Biochemist: The target is ArsD, the arsenical resistance operon repressor from Longimonas: MPLPTFSASLNRTKATMPKEATMPTIDVFDPPMCCSTGVCGPEADETLVAFSGALRKLRRHGAEVTRYNPSTTPEAFMDTAVVYDALMDDGHDVLPLILVDGEIVHTGDYPSRDELNQLVGLEPA

The starting design is a 78-residue minibinder: SFPKEIIEELMAIFEKELRKKGEDDFDEKEFMKDLLRELPEEFYDNRLKKYKTREEQRNVALRIFKLFYILYKAMKEQ

The two are predicted to dock like this:
């Protein structure tokens, strides 16, 4: 074999990692709200619609995405120590709160799609 | 982790005591005292028996009530 390079070492477009190795776990802790999709009232919330779309795209690419709402899944807010402690320390303004692989990466608002991709490791900073 | 039954029972007490306040502002510390007073001894005995002392059991319930209060404040600010 004249060159020890696989296409992966010189070609970063496709074959650098197995799909399983690029599957982050994303947990979103929403504030109390009518719904998380942004289409709950007479006008759509464009930020929530865009954020929900970004999560759906990440899920299609293999991310494990879960959303928690205080009305339907209050136990998650009690059972997730880093989330509970953030709420006790800083109050409800930390919501929405986003975990990637169990660590807080974002609080207080919904990031844009580009920001979310960066936070989950799909784009360089 | 907390079983859903514990959360549901504590939420029922929280909502009942909250309804007594109506729309009035109230003191958080006094509200927490009212909540703990409303917990029957059998709740501690049946739901929180894995904790060794009554003080530990009350502290667990208080942690959950404090979370409910923070989430209630978030709803109220909408």
């Amino acid at each position: 074999m004249p060159l020890p390079t696989f296409s992966a070492s010189l070609n970063r477009t496709k074959a650098t990692m197995p799909k399983e190795a690029t599957m982050p776990t994303i947990d979103v802790f929403d504030p109390p709200m009518c719904c998380s999709t942004g289409v709950c009232g007479p006008e759509a919330d464009e930020t929530l619609v865009a954020f929900s779309g970004a999560l759906r795209k990440l899920r299609r690419h293999g991310a494990e995405v879960t959303r928690y709402n205080p009305s339907t899944t209050p136990e998650a807010f009690m059972d997730t120590a880093v989330v509970y402690d953030a709420l006790m320390d800083d109050g409800h303004d930390v919501l929405p709160l986003i975990l990637v692989d169990g660590e807080i990466v974002h609080t207080g608002d919904y990031p844009s799609r580009d920001e979310l991709n960066q936070l989950v490791g799909l784009e360089p900073a | 982790s907390f079983p859903k039954e514990i959360i549901e029972e504590l939420m029922a007490i929280f909502e009942k005591e909250l309804r007594k306040k109506g729309e009035d502002d109230f003191d958080e510390k006094e509200f927490m005292k009212d909540l703990l007073r409303e917990l029957p001894e059998e709740f501690y005995d049946n739901r929180l028996k894995k904790y060794k002392t009554r003080e530990e059991q009350r502290n667990v319930a208080l942690r959950i009530f404090k979370l409910f209060y923070i989430l209630y404040k978030a709803m109220k600010e909408q």

How does it sit?

Structural biologist: Mainly on its fourth helix. Binder Arg63, Ile64, Leu67 and Ile70 cover a largely hydrophobic patch including target Phe77, Met78, Tyr84 and Met88. Further along, binder Leu71 meets target Pro70, and binder Ala74 and Met75 meet target Pro32. All structures and binding changes here are computed, not measured.

Biochemist: Does p.Glu17Ile with p.Arg37Lys weaken the interaction?

Structural biologist: Yes, the predicted interaction weakens. Neither position touches the target steadily, before or after. Binder Ile7 loses contact with target Glu75, but the contacts offer no direct explanation.

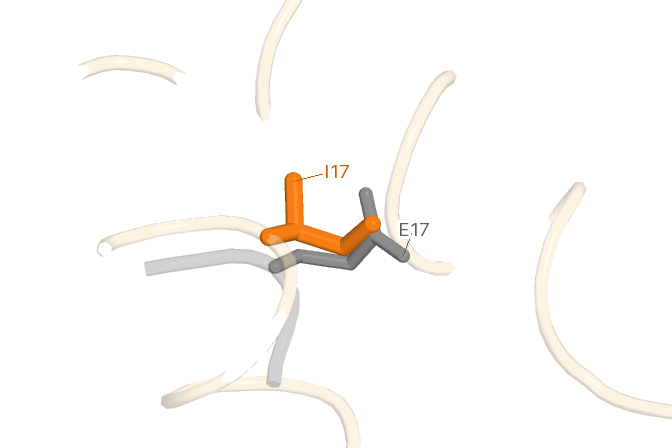
The p.Glu17Ile edit, with the old side chain gray and the new orange; target residues, otherwise blue, are too distant to appear. Only one of the repeated predictions is pictured each time, with dashes for its possible hydrogen bonds; the description keeps to bonds found in a majority of the models.

Biochemist: Does p.Phe2Asn with p.Arg63Ser strengthen binding?

Structural biologist: No, predicted binding gets far weaker, with no reliable placement. Binder Phe2 and Arg63 originally make backbone hydrogen bonds to target Asp79 and Tyr84, respectively. Serine may be too short to replace arginine's packing against that tyrosine, but either edit could be responsible.

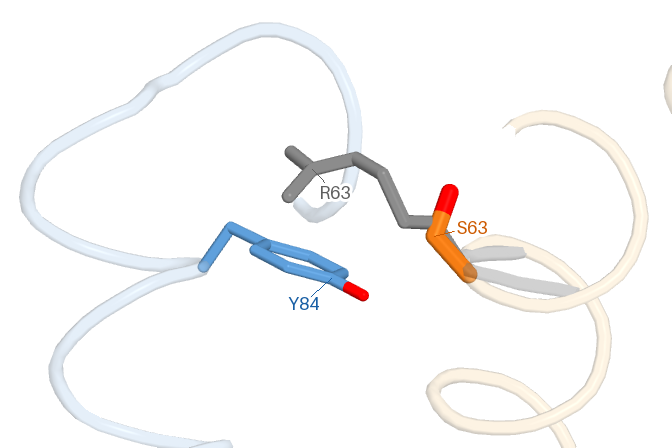
The p.Arg63Ser edit beside target Tyr84, overlaid on the baseline pose.

Biochemist: Does p.Leu71Glu with p.Gln78Met make this a weaker binder?

Structural biologist: Yes, far weaker in prediction, and its position becomes uncertain. Glutamate brings charge where leucine meets target Pro70, while methionine cannot reproduce glutamine's hydrogen bond to the target's Pro32 backbone. Both could hurt.

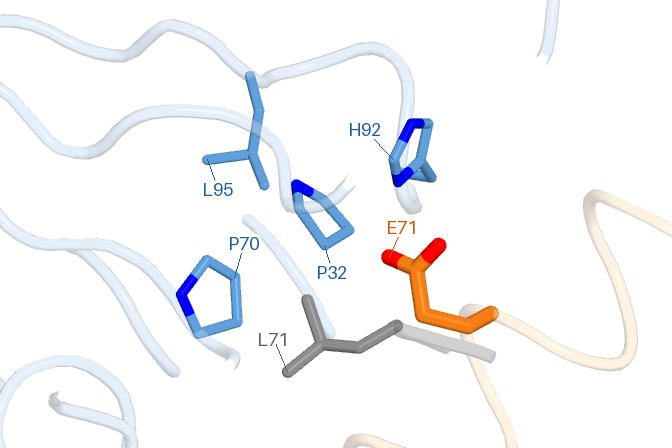
The p.Leu71Glu edit among target Pro32, Pro70, His92 and Leu95.

Biochemist: What is the net effect of p.Phe2Arg with p.Ala74Gln?

Structural biologist: A large predicted loss, without a dependable pose. Binder Ala74 nestles against target Pro32 and His92, where glutamine may not fit, though the edit at position 2 clouds that reading.

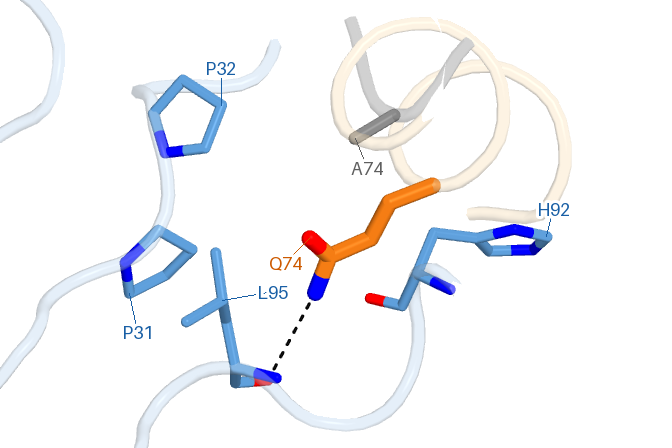
The p.Ala74Gln edit near target Pro32 and His92.

Biochemist: Does p.Leu71Gln cost us anything?

Structural biologist: Yes, predicted binding falls sharply, and no convincing arrangement emerges. Even an uncharged polar replacement fares badly, suggesting that the surface around target Pro70 needs a hydrophobic partner.

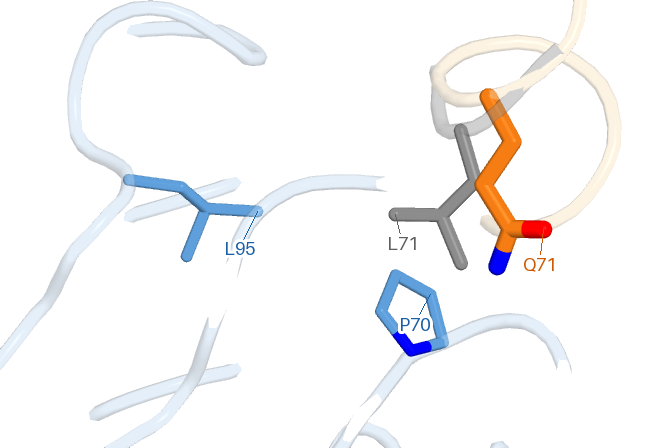
The p.Leu71Gln edit beside target Pro70 and Leu95.

Biochemist: Does p.Arg63Leu weaken the interaction?

Structural biologist: Yes, the modelled interaction weakens greatly, leaving the pose unresolved. Arginine's long chain and flat, charged tip suit an aromatic ring like target Tyr84; a branched hydrocarbon apparently cannot substitute.

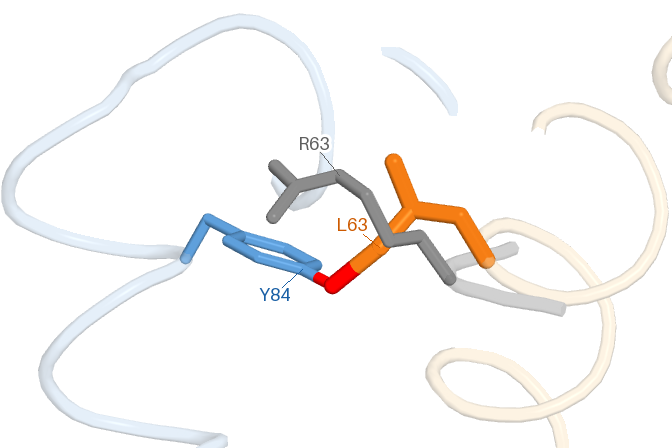
The p.Arg63Leu edit beside target Tyr84.

Biochemist: Does pairing p.Arg63Leu with p.Lys66Arg strengthen binding?

Structural biologist: No, predicted binding is far below the baseline, again without reliable placement. Binder Lys66 only grazes target Tyr84 and Met88, and arginine there does not make up for the one removed.

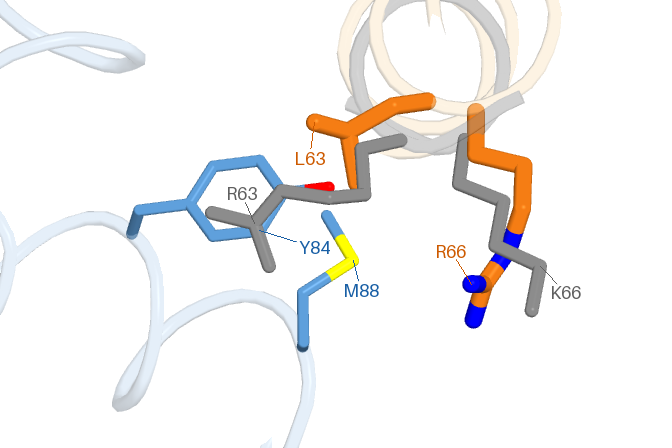
The p.Arg63Leu and p.Lys66Arg edits near target Tyr84 and Met88.

Biochemist: Does p.Arg63His make this a weaker binder?

Structural biologist: Yes, it is predicted to be much weaker. Histidine merely brushes target Tyr84 and Met88, losing the backbone hydrogen bond and firm packing with the tyrosine, perhaps for lack of reach. A new contact between binder Ile70 and target Gly91 does not compensate.

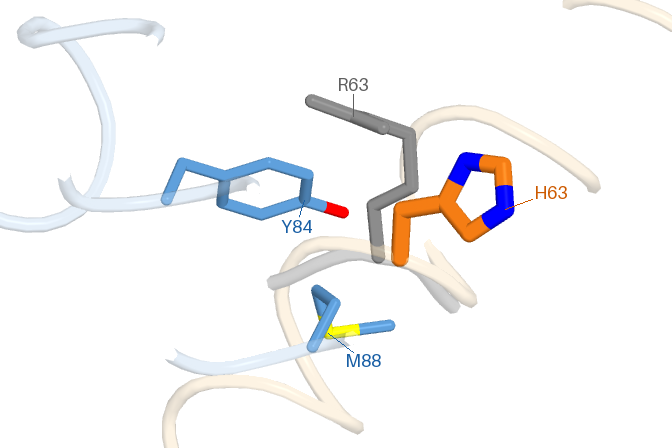
The p.Arg63His edit near target Tyr84 and Met88.

Biochemist: What is the net effect of p.Phe2Leu?

Structural biologist: A predicted gain, making this the baseline. The backbone hydrogen bond to target Asp79 disappears and leucine finds no steady partner, while binder Leu71 gains target Pro32. The helix may settle better, though the local contacts do not explain why.

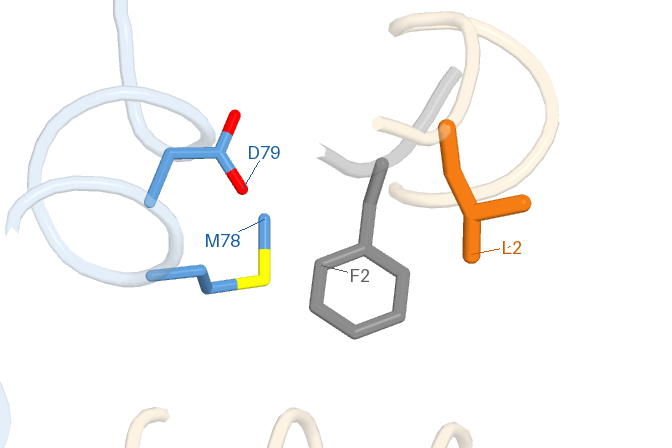
The p.Phe2Leu edit near target Met78 and Asp79.

Biochemist: Does p.Lys66Arg alone cost anything?

Structural biologist: No, predicted binding holds about level, and the baseline stays. Both long, positive side chains rest against target Met88, apparently doing the same job.

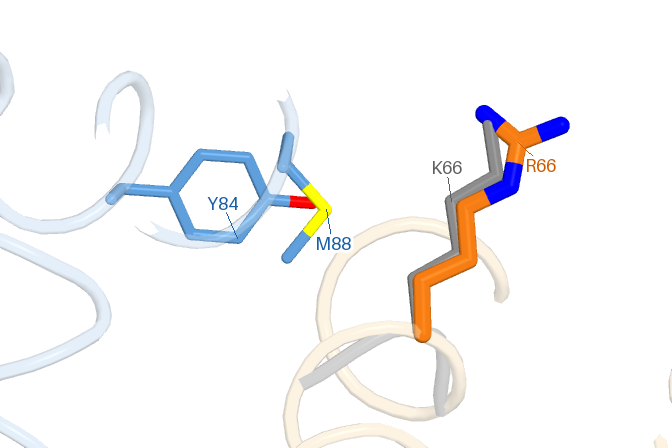
The p.Lys66Arg edit beside target Tyr84 and Met88.

Biochemist: Does p.Leu67Ile with p.Glu77Arg weaken the interaction?

Structural biologist: Yes, severely in the prediction, with no trustworthy pose. Isoleucine branches nearer the backbone and may spoil leucine's fit against target Phe77 and Met78. Arginine removes a like-charge pairing with target Asp93 but risks glutamate's hydrogen bond to target His92. This round cannot separate those effects.

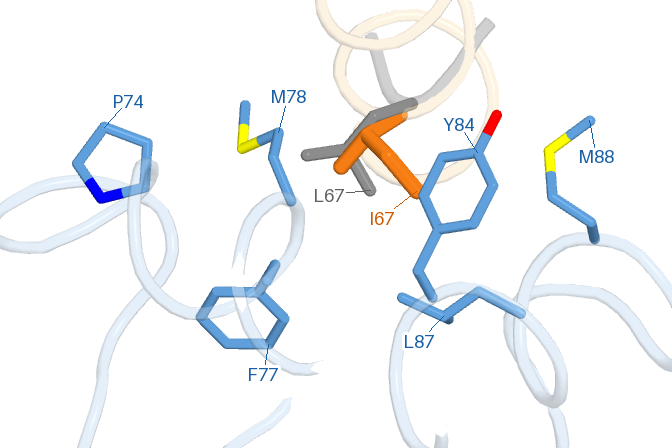
The p.Leu67Ile edit among target Phe77, Met78 and Tyr84.

Biochemist: Does p.Leu67Ala strengthen binding?

Structural biologist: No, computed binding gets weaker. Alanine touches target Met78 and Tyr84 but misses target Phe77, and binder Leu71 loses target Pro32. A methyl group probably underfills this hydrophobic patch.

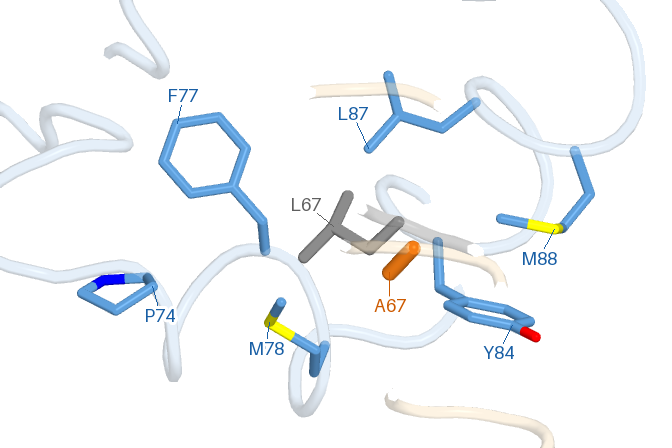
The p.Leu67Ala edit among target Phe77, Met78 and Tyr84.

Biochemist: Does p.Arg47Tyr make this a weaker binder?

Structural biologist: Yes, weaker as modelled. Neither side chain, on the binder's third helix, steadily touches the target, so the contacts leave this unexplained.

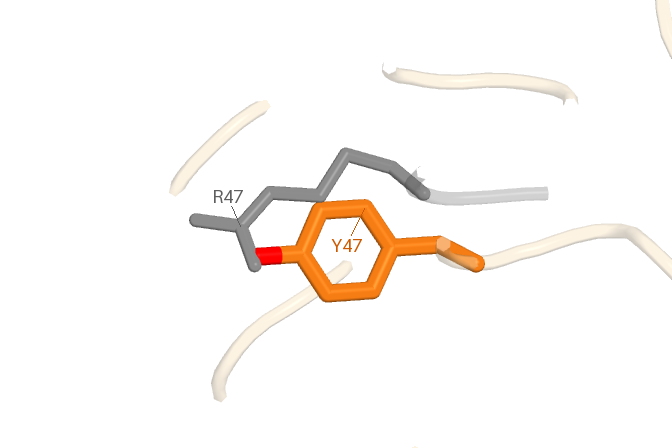
The p.Arg47Tyr edit, with no target residue close enough to draw.

Biochemist: What is the net effect of p.Leu67Ala with p.Leu71Phe?

Structural biologist: A large predicted loss, with placement uncertain. One edit shrinks the side chain facing target Phe77 and Met78, already costly alone; the other enlarges the one facing target Pro32 and Pro70. Added bulk there apparently cannot replace the missing leucine a turn away.

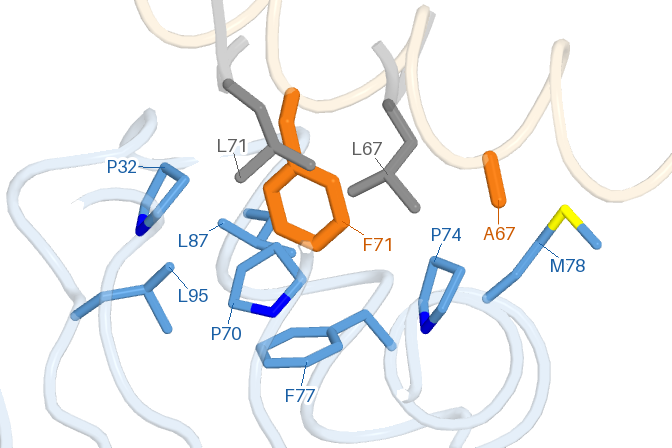
The p.Leu67Ala and p.Leu71Phe edits among target Pro32, Pro70, Phe77 and Met78.

Biochemist: Does p.Arg63Leu with p.Ala74Tyr cost us anything?

Structural biologist: Yes, predicted binding drops steeply, and the pose is unreliable. Losing arginine against target Tyr84 may suffice, as earlier rounds suggest; tyrosine could also crowd target Pro32 and His92.

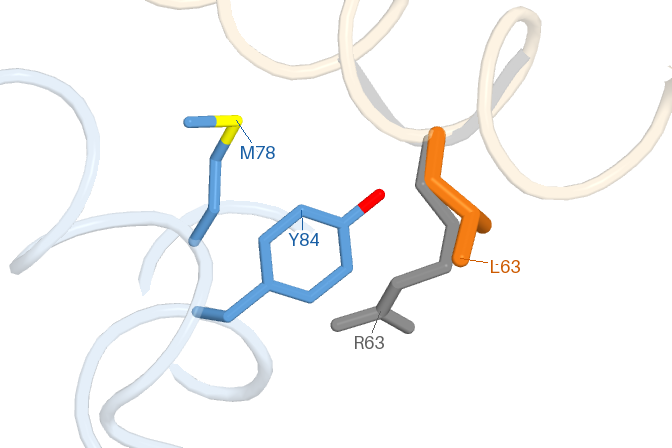
The p.Arg63Leu edit near target Met78 and Tyr84, overlaid on the baseline pose.

Biochemist: Does p.Arg47Tyr with p.Ile64Ala weaken the interaction?

Structural biologist: No, the predicted interaction tightens, and both edits join the baseline. Binder Tyr47 still lacks steady contact, while binder Ala64 keeps isoleucine's contact with target Met78. Since p.Arg47Tyr alone hurts, alanine probably drives the gain, at least in this pairing, perhaps by giving the methionine room.

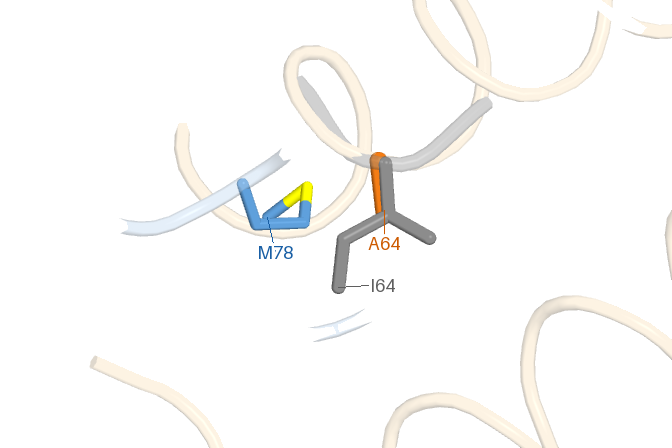
The p.Ile64Ala edit beside target Met78.

Biochemist: Does p.Ser1Ala strengthen binding?

Structural biologist: No, expected binding stays about the same, so the baseline keeps serine. Serine rests against target Asp79 whereas alanine only skims it, suggesting that this terminal contact matters little.

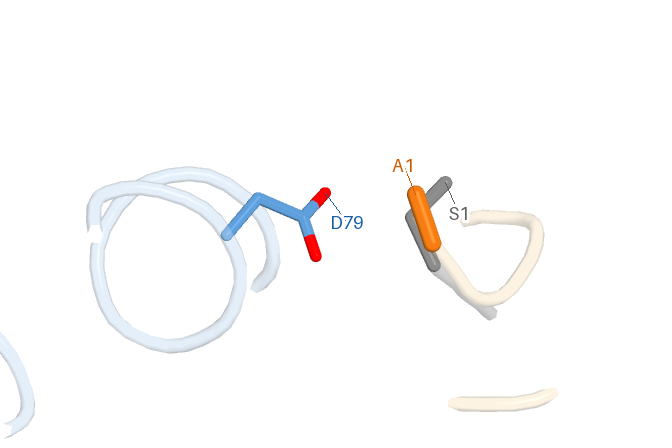
The p.Ser1Ala edit beside target Asp79.

Biochemist: Does p.Ile7Leu with p.Leu71Phe make this a weaker binder?

Structural biologist: No, a stronger one by prediction, and both edits are kept. Binder Phe71 retains target Pro32 and Pro70 and adds target Phe77, all rings that suit an aromatic partner. Binder Leu7 keeps target Pro74 and Glu75 but releases target Met78, which binder Leu2 now meets; binder Lys4 also reaches target Thr72. Neither edit earns sole credit, though phenylalanine may benefit from having binder Leu67 intact this time.

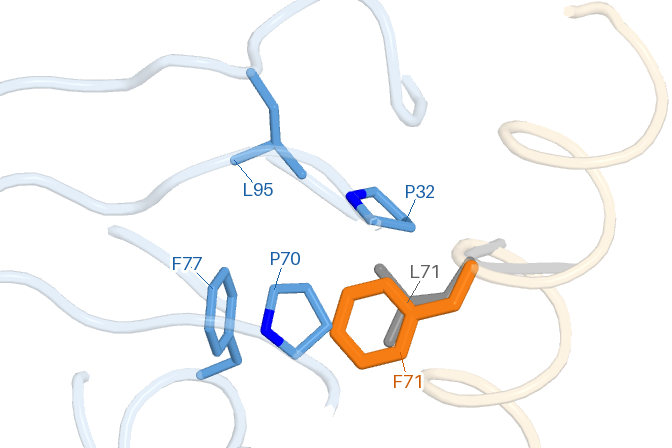
The p.Leu71Phe edit among target Pro32, Pro70, Phe77 and Leu95.

Biochemist: Which design comes out best overall?

Structural biologist: That one, carrying p.Phe2Leu, p.Ile7Leu, p.Arg47Tyr, p.Ile64Ala and p.Leu71Phe. Its interface is confidently modelled, and its predicted binding is far better than at the start: SLPKEILEELMAIFEKELRKKGEDDFDEKEFMKDLLRELPEEFYDNYLKKYKTREEQRNVALRAFKLFYIFYKAMKEQ

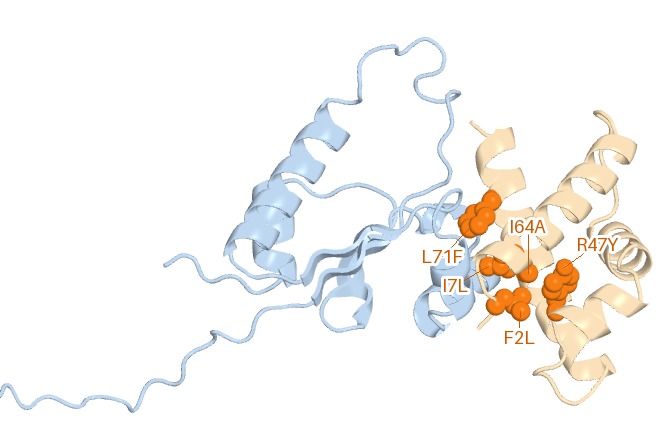
The final complex, with the target pale blue, the binder pale orange and the altered side chains as orange spheres.

Biochemist: So what does this target want from a binder?

Structural biologist: The predictions favor a helix with carefully sized hydrophobic side chains. On the binder, that means leucine at 67 against target Phe77, Met78 and Tyr84, and a large nonpolar residue at 71 against target Pro32 and Pro70, with phenylalanine working alongside binder Leu7 and Leu67. Arginine at binder position 63, against target Tyr84, beats every replacement tried.

Small alanine suits binder position 64 and probably 74, although larger residues at 74 appear only in paired edits. Binder Glu77's hydrogen bond to target His92 looks worth keeping, with the same caveat, and binder Leu2 and Leu7 add packing around target Pro74 and Met78. The predictions argue against replacing the binder's Arg63, shrinking its Leu67, or putting a polar side chain at its position 71.